Researcher: The target is a C40 family peptidase from a Saprospiraceae bacterium.

Target sequence: MSHQLSLNSAAIRSEPSHRSEMVNQLLFGESFTVLEESGSWSKIRSNHDAYTGWMETTIVQSSPQESYIQDRILTTTFYSDRLNTLLSPGSFIDKNDPESLSCHFPNSEITISEALNLISKNFLNVPYLWGGRTVFGVDCSGLSQLFLRFCGLHIMRDASEQSDMGFTIPFEELKLGDLLFFHNDKYKIVHVAIVFSATQLIHASGKVHLANFDQKGIYIHSNSYTHNFAFAKRLLNTI

Starting binder: MKYGIAIKNGEPYFYERKKWEKSADKLILLLNVLRSLEKDSKEWKKVLKEAKKAYKKLIKEGPEPEDDEYLTKELKKFL

Predicted complex (target, then binder):
Amino acid sequence: MSHQLSLNSAAIRSEPSHRSEMVNQLLFGESFTVLEESGSWSKIRSNHDAYTGWMETTIVQSSPQESYIQDRILTTTFYSDRLNTLLSPGSFIDKNDPESLSCHFPNSEITISEALNLISKNFLNVPYLWGGRTVFGVDCSGLSQLFLRFCGLHIMRDASEQSDMGFTIPFEELKLGDLLFFHNDKYKIVHVAIVFSATQLIHASGKVHLANFDQKGIYIHSNSYTHNFAFAKRLLNTI
Amino acid sequence: MKYGIAIKNGEPYFYERKKWEKSADKLILLLNVLRSLEKDSKEWKKVLKEAKKAYKKLIKEGPEPEDDEYLTKELKKFL
């Protein structure tokens, strides 16, 4: 049985405990399946990216059975009178909900440039939050997930998993919307950013912002690199 | 088993990576590290050895001809 989140967001934790790491967030209208229960916690699987983690059972109980297709995406922060709460961009709205007619929702075929505009318009200066996917905090791969959702594609949750998707692109062939991946001292993927222009990317590091990059990585000044470039991936079909 | 999962129009579908693609990504990463290191330094030599190892593994796994040609050309810049 798939549930559909009825709150504006829900924390997903690594362990069945409030003291454990928040590793993800679900947004309003995202669906999930319960895998097991442990006390007041439910282990769930997020349907859009197969991510697993622990959600409070009371939130599961307040989340009804999935009742609408996740094909209508909120493109701005929206106060829902019906729900008496703010909804974050990327939430799934029922196309038959009267409130959805009063919002600007992209169909599943918006352009890469339009999706980049949505990301910059909604998320610039949003603080970095480990596990976050809302306008009150995002992490690097949460931001890329939302970007690709606006483009009509769901990708994996973590940067290392996202780096396994799509087609590898030589640096000299980069285009808008390509994902850039960055590695640590052990040559493991730990960060992701989105190509925003020929010389800048957008990413969450401290906050969501535009940063300069080249083939070596993200830099503040000449020879002052904050992230080491690994490789680039293209996940979007260009017909 | 490593699968990419995507959802389009409310339906999941799987993107399965071929072994060589992951090896190619590793090689590309190591080549980018080499570009940042001083030629013939201790670390440069160590990373070049790892890049050659990654290249041999890649070739055994059967990359697409276009990717093979590109990566061979890029590795040769350091030989």

Modeller: Every structure and outcome here comes from prediction, with nothing measured in a lab.

Researcher: Does putting tyrosine in place of the binder's Asn32, with methionine in place of Val47, favour binding or disfavour it?

Modeller: It strongly disfavours it, by prediction. Asn32, in the first helix, lies against the target's Phe229 and hydrogen-bonds to its Ala230 backbone, while Val47, in the second, grazes its Tyr187. With both changed, no reliable binding arrangement emerges. Tyrosine may be too bulky for that backbone bond, but the two changes can't be separated.

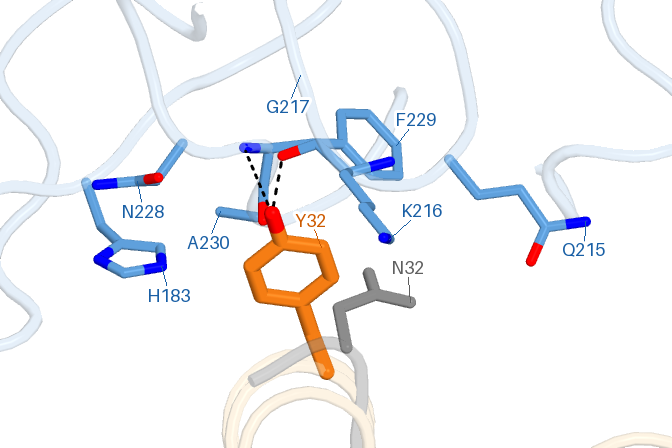
Tyrosine in place of Asn32 near the target's Phe229 and Ala230, with the old side chain gray, the new one orange and target residues blue. Here and below, any dashes link polar atoms that lie close in one sampled model; only those that persist from model to model count as bonds in the text.

Researcher: Were the binder to carry methionine in place of Leu29, how would it fare?

Modeller: Likely better, and this design becomes the template. Both side chains reach from the first helix to the target's His183, Tyr187 and Ala230. The unchanged contacts don't explain the gain, though unbranched, flexible methionine may fit that surface more closely.

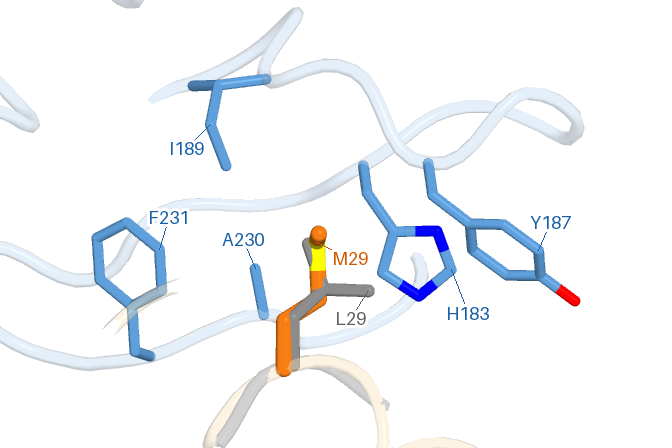
Methionine in place of Leu29, with the target's His183, Tyr187 and Ala230.

Researcher: Is binding preserved, improved or reduced with valine in place of Ile5, glutamate in place of Ala6 and aspartate in place of Arg17?

Modeller: Greatly reduced, in the prediction. Among these loop residues, Val5 touches the target's Met165 more firmly than isoleucine did, and position 6 has no lasting contact either way. Arg17's salt bridge and backbone hydrogen bond to the target's Asp164 vanish, and the binder shifts. Placing an acid near another acid is a plausible cause.

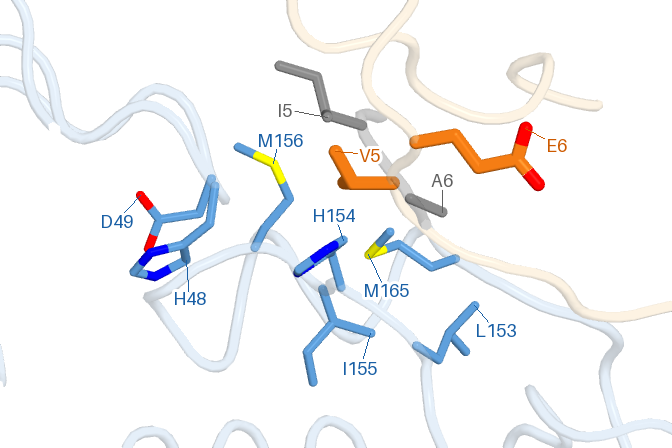
Valine in place of Ile5 and glutamate in place of Ala6, near the target's His154 and Met165.

Researcher: Does lysine in place of Arg17 make this a better binder?

Modeller: No, it is predicted to make a worse one. Lysine still touches the target's Asp164 and still sits near its like-charged Lys233, but loses the salt bridge and backbone hydrogen bond. Positive charge alone seems insufficient without arginine's reach and broad hydrogen-bonding tip.

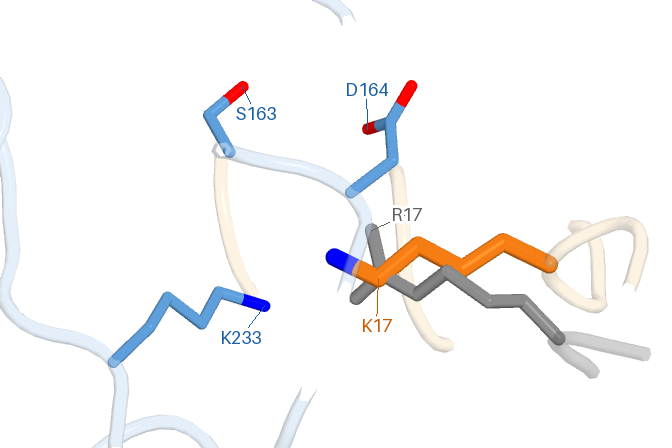
Lysine in place of Arg17, with the target's Asp164 and Lys233.

Researcher: With glutamate in place of Ile7, isoleucine in place of Met29 and aspartate in place of Asn32, would binding suffer?

Modeller: Yes, badly, according to the prediction. Ile7, in a loop, only brushes the target's Leu153, but Met29 and Asn32 both hold onto the region around its Ala230. The changed binder finds no convincing placement. Aspartate lacks asparagine's side-chain hydrogen-bond donor and isoleucine is stiffer than methionine, so either could contribute.

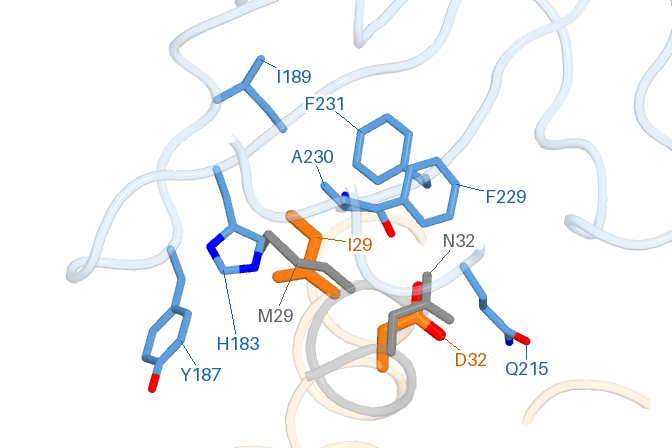
Isoleucine in place of Met29 and aspartate in place of Asn32, near the target's His183, Phe229 and Ala230.

Researcher: Is binding favoured by aspartate in place of Ala6, tryptophan in place of Met29 and phenylalanine in place of Glu43?

Modeller: It is predicted to be heavily disfavoured, and the modelled complex becomes unreliable. Ala6 has no regular partner, but Met29 and the second helix's Glu43 both meet the target's Tyr187. Phenylalanine cannot make glutamate's hydrogen bond to it, and tryptophan may crowd the site.

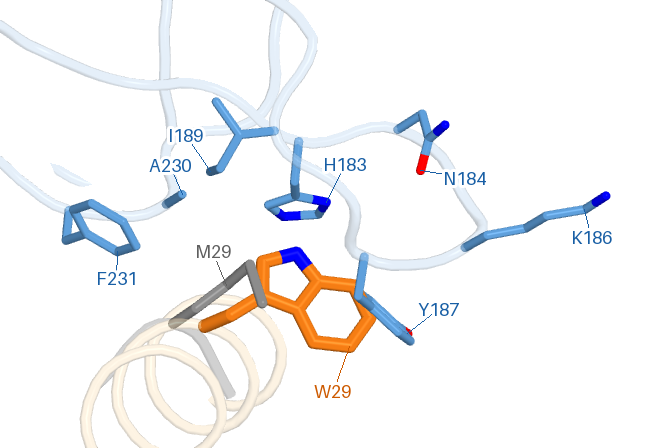
Tryptophan in place of Met29, laid onto the template's pose beside the target's His183 and Tyr187.

Researcher: How would the binder fare with histidine in place of Lys2 and glycine in place of Phe14?

Modeller: Likely better than the template, so both changes carry forward. Neither original loop residue keeps in touch with the target. Afterwards the binder shifts, His2 grazes the target's Phe167, and Gly14 touches nothing consistently. That hardly explains the gain, which may come from the repositioning.

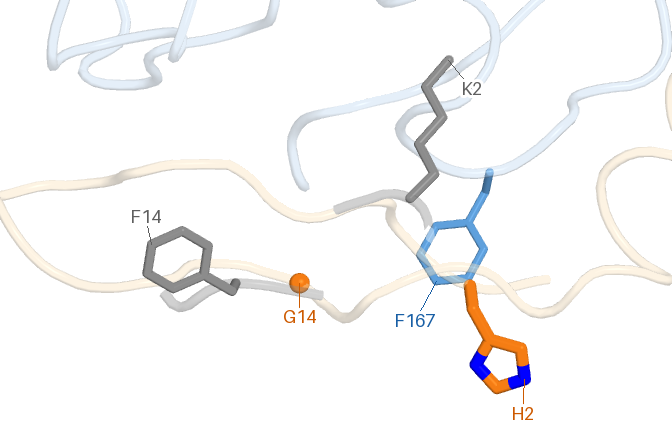
Histidine in place of Lys2 and glycine in place of Phe14, with the old binder laid onto the new pose near the target's Phe167.

Researcher: Is binding preserved, improved or reduced with methionine in place of Leu30?

Modeller: Reduced, the prediction says. Both side chains rest on the target's Tyr187 from the first helix, so the contacts offer no explanation. Perhaps leucine's compact, branched shape suits the ring better. What helps at position 29 need not help next door.

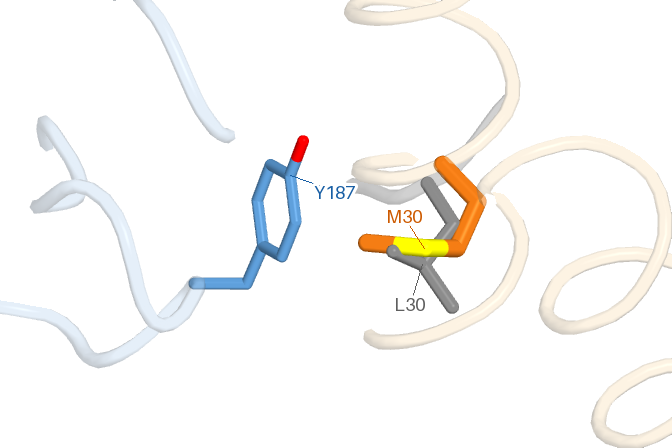
Methionine in place of Leu30, with the target's Tyr187.

Researcher: Do glycine in place of His2, alanine in place of Ile5 and leucine in place of Met29 make a better binder?

Modeller: No, a far worse one is predicted. Position 2 loses the target's Phe167, while position 5 still skims its Met165. Leucine misses the target's Phe231, which Met29 reaches in this template. The binder's Arg35 and Tyr70 gain contacts, but its Ile28 leaves the target's Thr168 and its Asp25 nears the like-charged Asp164. This fits the earlier preference for methionine without isolating it.

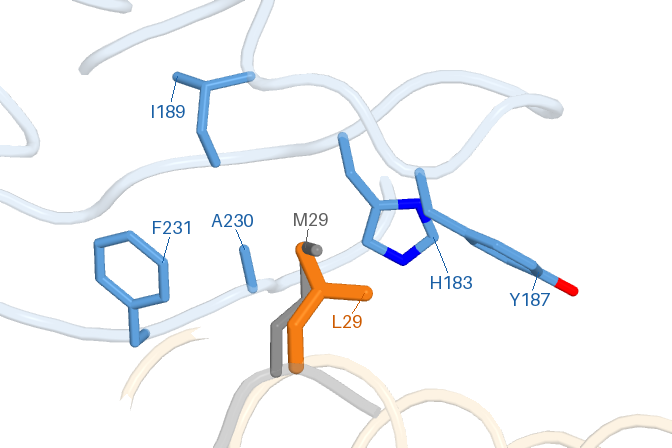
Leucine in place of Met29, with the target's His183, Tyr187, Ala230 and Phe231.

Researcher: Would binding suffer with glutamate in place of Met29 and leucine in place of Asn32?

Modeller: Yes, it is expected to suffer severely, with no trustworthy complex predicted. Glutamate would bring charge to the largely aromatic patch that Met29 covers, and leucine's side chain cannot hydrogen-bond to the target's Ala230 backbone. Either might be responsible.

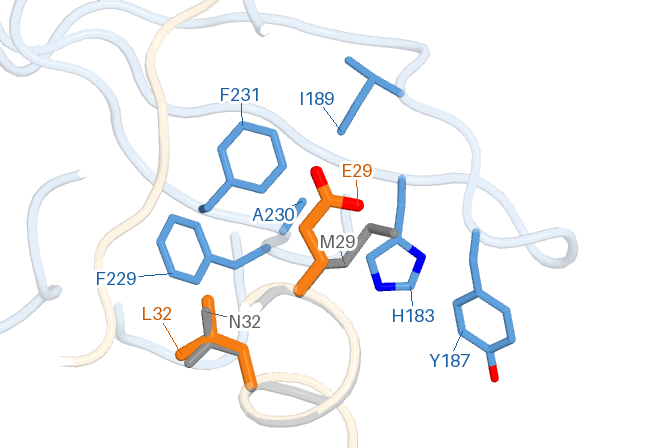
Glutamate in place of Met29 and leucine in place of Asn32, laid onto the template's pose near the target's Tyr187, Phe229 and Ala230.

Researcher: Do phenylalanine in place of Tyr3 and tyrosine in place of Arg17 favour binding or disfavour it?

Modeller: They disfavour it in the model. Tyr3, in a loop, leans on the target's Gly166, a contact phenylalanine loses. Tyr17 still touches the target's Asp164 and removes the like charge near its Lys233, but gives up the backbone hydrogen bond, as lysine did. Both losses could matter.

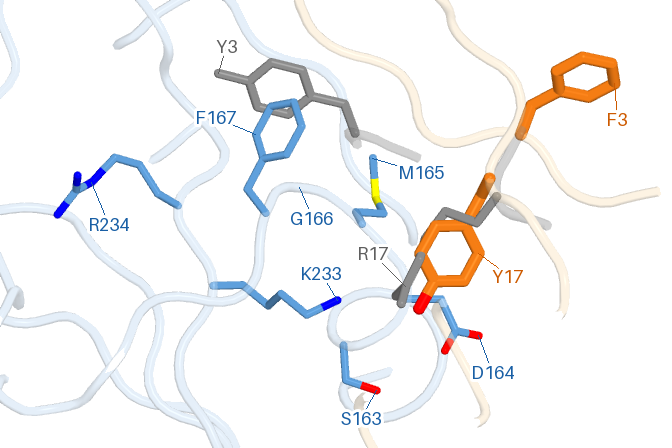
Tyrosine in place of Arg17 and phenylalanine in place of Tyr3, near the target's Asp164, Gly166 and Lys233.

Researcher: Were the binder to carry lysine in place of Ile7, how would it compare with the template?

Modeller: Likely worse. Ile7 now nestles against the target's His154, and their backbones share a hydrogen bond. Lysine keeps neither contact. Its backbone could make the same bond, so isoleucine's hydrophobic side chain probably helps hold the loop in position.

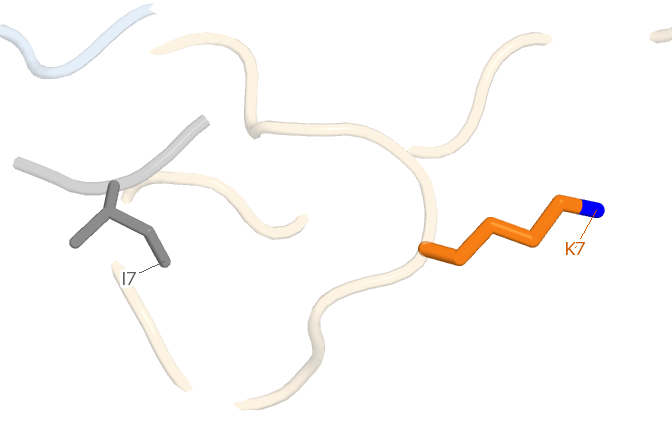
Lysine in place of Ile7, with the old binder laid onto the new pose and no target residue close enough to draw.

Researcher: What becomes of binding with tyrosine in place of Ile7, lysine in place of Arg17 and arginine in place of Met29?

Modeller: It is predicted to be sharply reduced, leaving no dependable placement. The changes disturb three footholds on the target: His154, Asp164 and the patch around Tyr187. Lys17 was already unfavourable alone, and Arg29 would put charge on a site that seems to prefer a nonpolar chain.

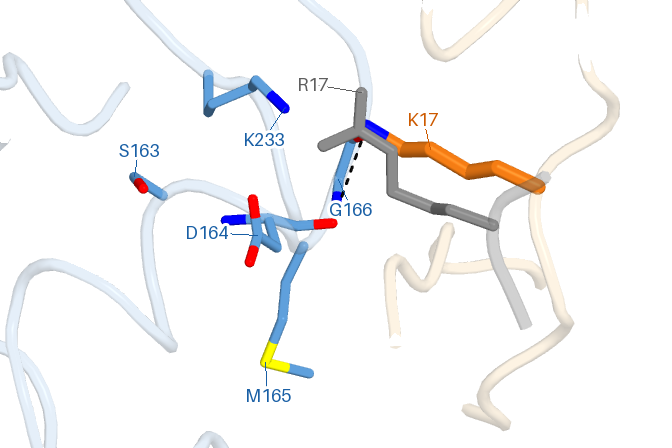
Lysine in place of Arg17, near the target's Asp164 and Lys233.

Researcher: Do valine in place of Leu30 and proline in place of Val33 make this a better binder?

Modeller: No, a much worse one by prediction, and the arrangement on the target is uncertain. Both original residues touch the target's Tyr187, and Val33 also meets its His183. Valine is shorter than leucine, and proline lacks the backbone hydrogen a helix relies on, so this face of the first helix may distort.

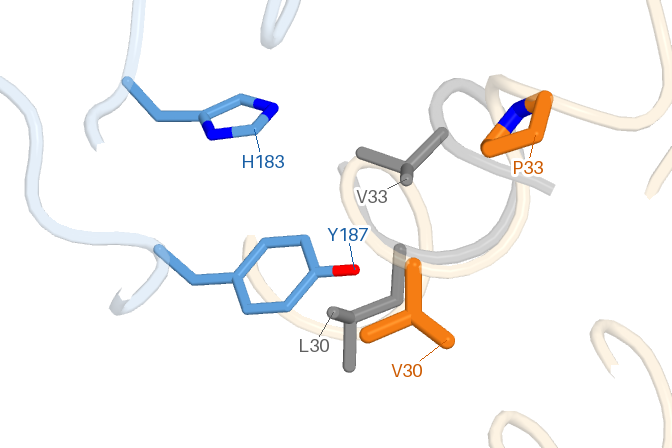
Proline in place of Val33 and valine in place of Leu30, with the target's His183 and Tyr187.

Researcher: With phenylalanine in place of Tyr13, alanine in place of Val33 and arginine in place of Ser36, would binding suffer?

Modeller: No, it is predicted to improve, and all three changes are kept. The binder shifts, and loop position 13 trades the target's Leu153 for its Ala50 and Met156. Ala33 keeps the target's Tyr187 but releases His183. Ser36, in the first helix, touched only the target's Lys216, whereas arginine also hydrogen-bonds to its His183, Asn228 and Phe229 backbone. The binder's Asn32 gains a bond to the target's Gln215, while its Ile28 leaves Thr168. The smaller alanine may make room for arginine, though no change can be credited alone.

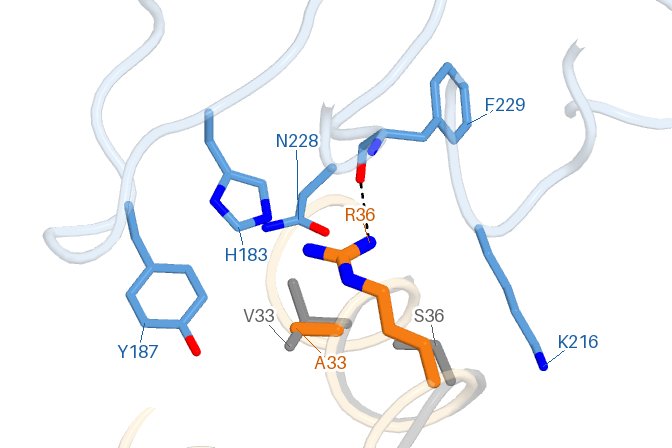
Arginine in place of Ser36 and alanine in place of Val33, with the target's His183, Tyr187, Lys216, Asn228 and Phe229.

Researcher: Which design is best overall?

Modeller: That one, carrying His2, Phe13, Gly14, Met29, Ala33 and Arg36. It is predicted to bind far better than the starting binder, with a confidently modelled interface.

Its sequence: MHYGIAIKNGEPFGYERKKWEKSADKLIMLLNALRRLEKDSKEWKKVLKEAKKAYKKLIKEGPEPEDDEYLTKELKKFL

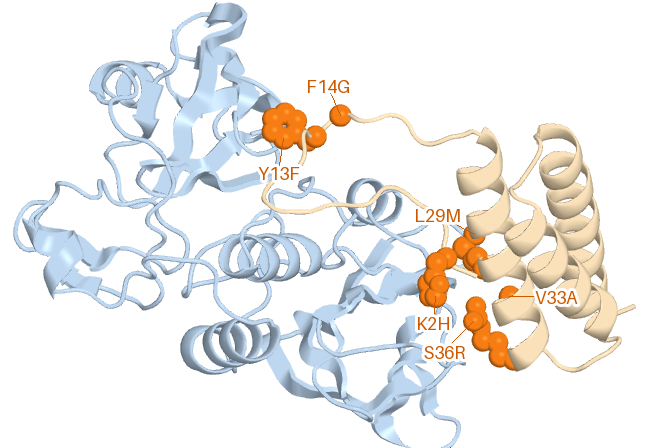
The whole final complex, with the target pale blue, the binder pale orange and side chains that differ from the start as orange spheres.

Researcher: What does this target want from a binder?

Modeller: The predictions favour nonpolar side chains around the target's Tyr187: methionine at binder position 29 and leucine at 30, joined by Ala33 and Val47, with Glu43 supplying a hydrogen bond. Nearby, the best design uses hydrogen-bonding side chains, Asn32 for the target's Ala230 backbone and Arg36 for its His183 and Asn228.

They also favour arginine at 17 for the target's Asp164, while the binder's Asp25 pairs with the target's Lys233. The binder's Tyr3 and Ile5 form backbone bonds to the target's Thr168 and Gly166, and hydrophobic Ile7 and Phe13 cover its Leu153 and Met156, respectively.

They argue against lysine at 7 or 17 and methionine at 30. Charge or great bulk at 29, replacing Asn32, and proline in the first helix also look risky, although each appears only alongside other changes.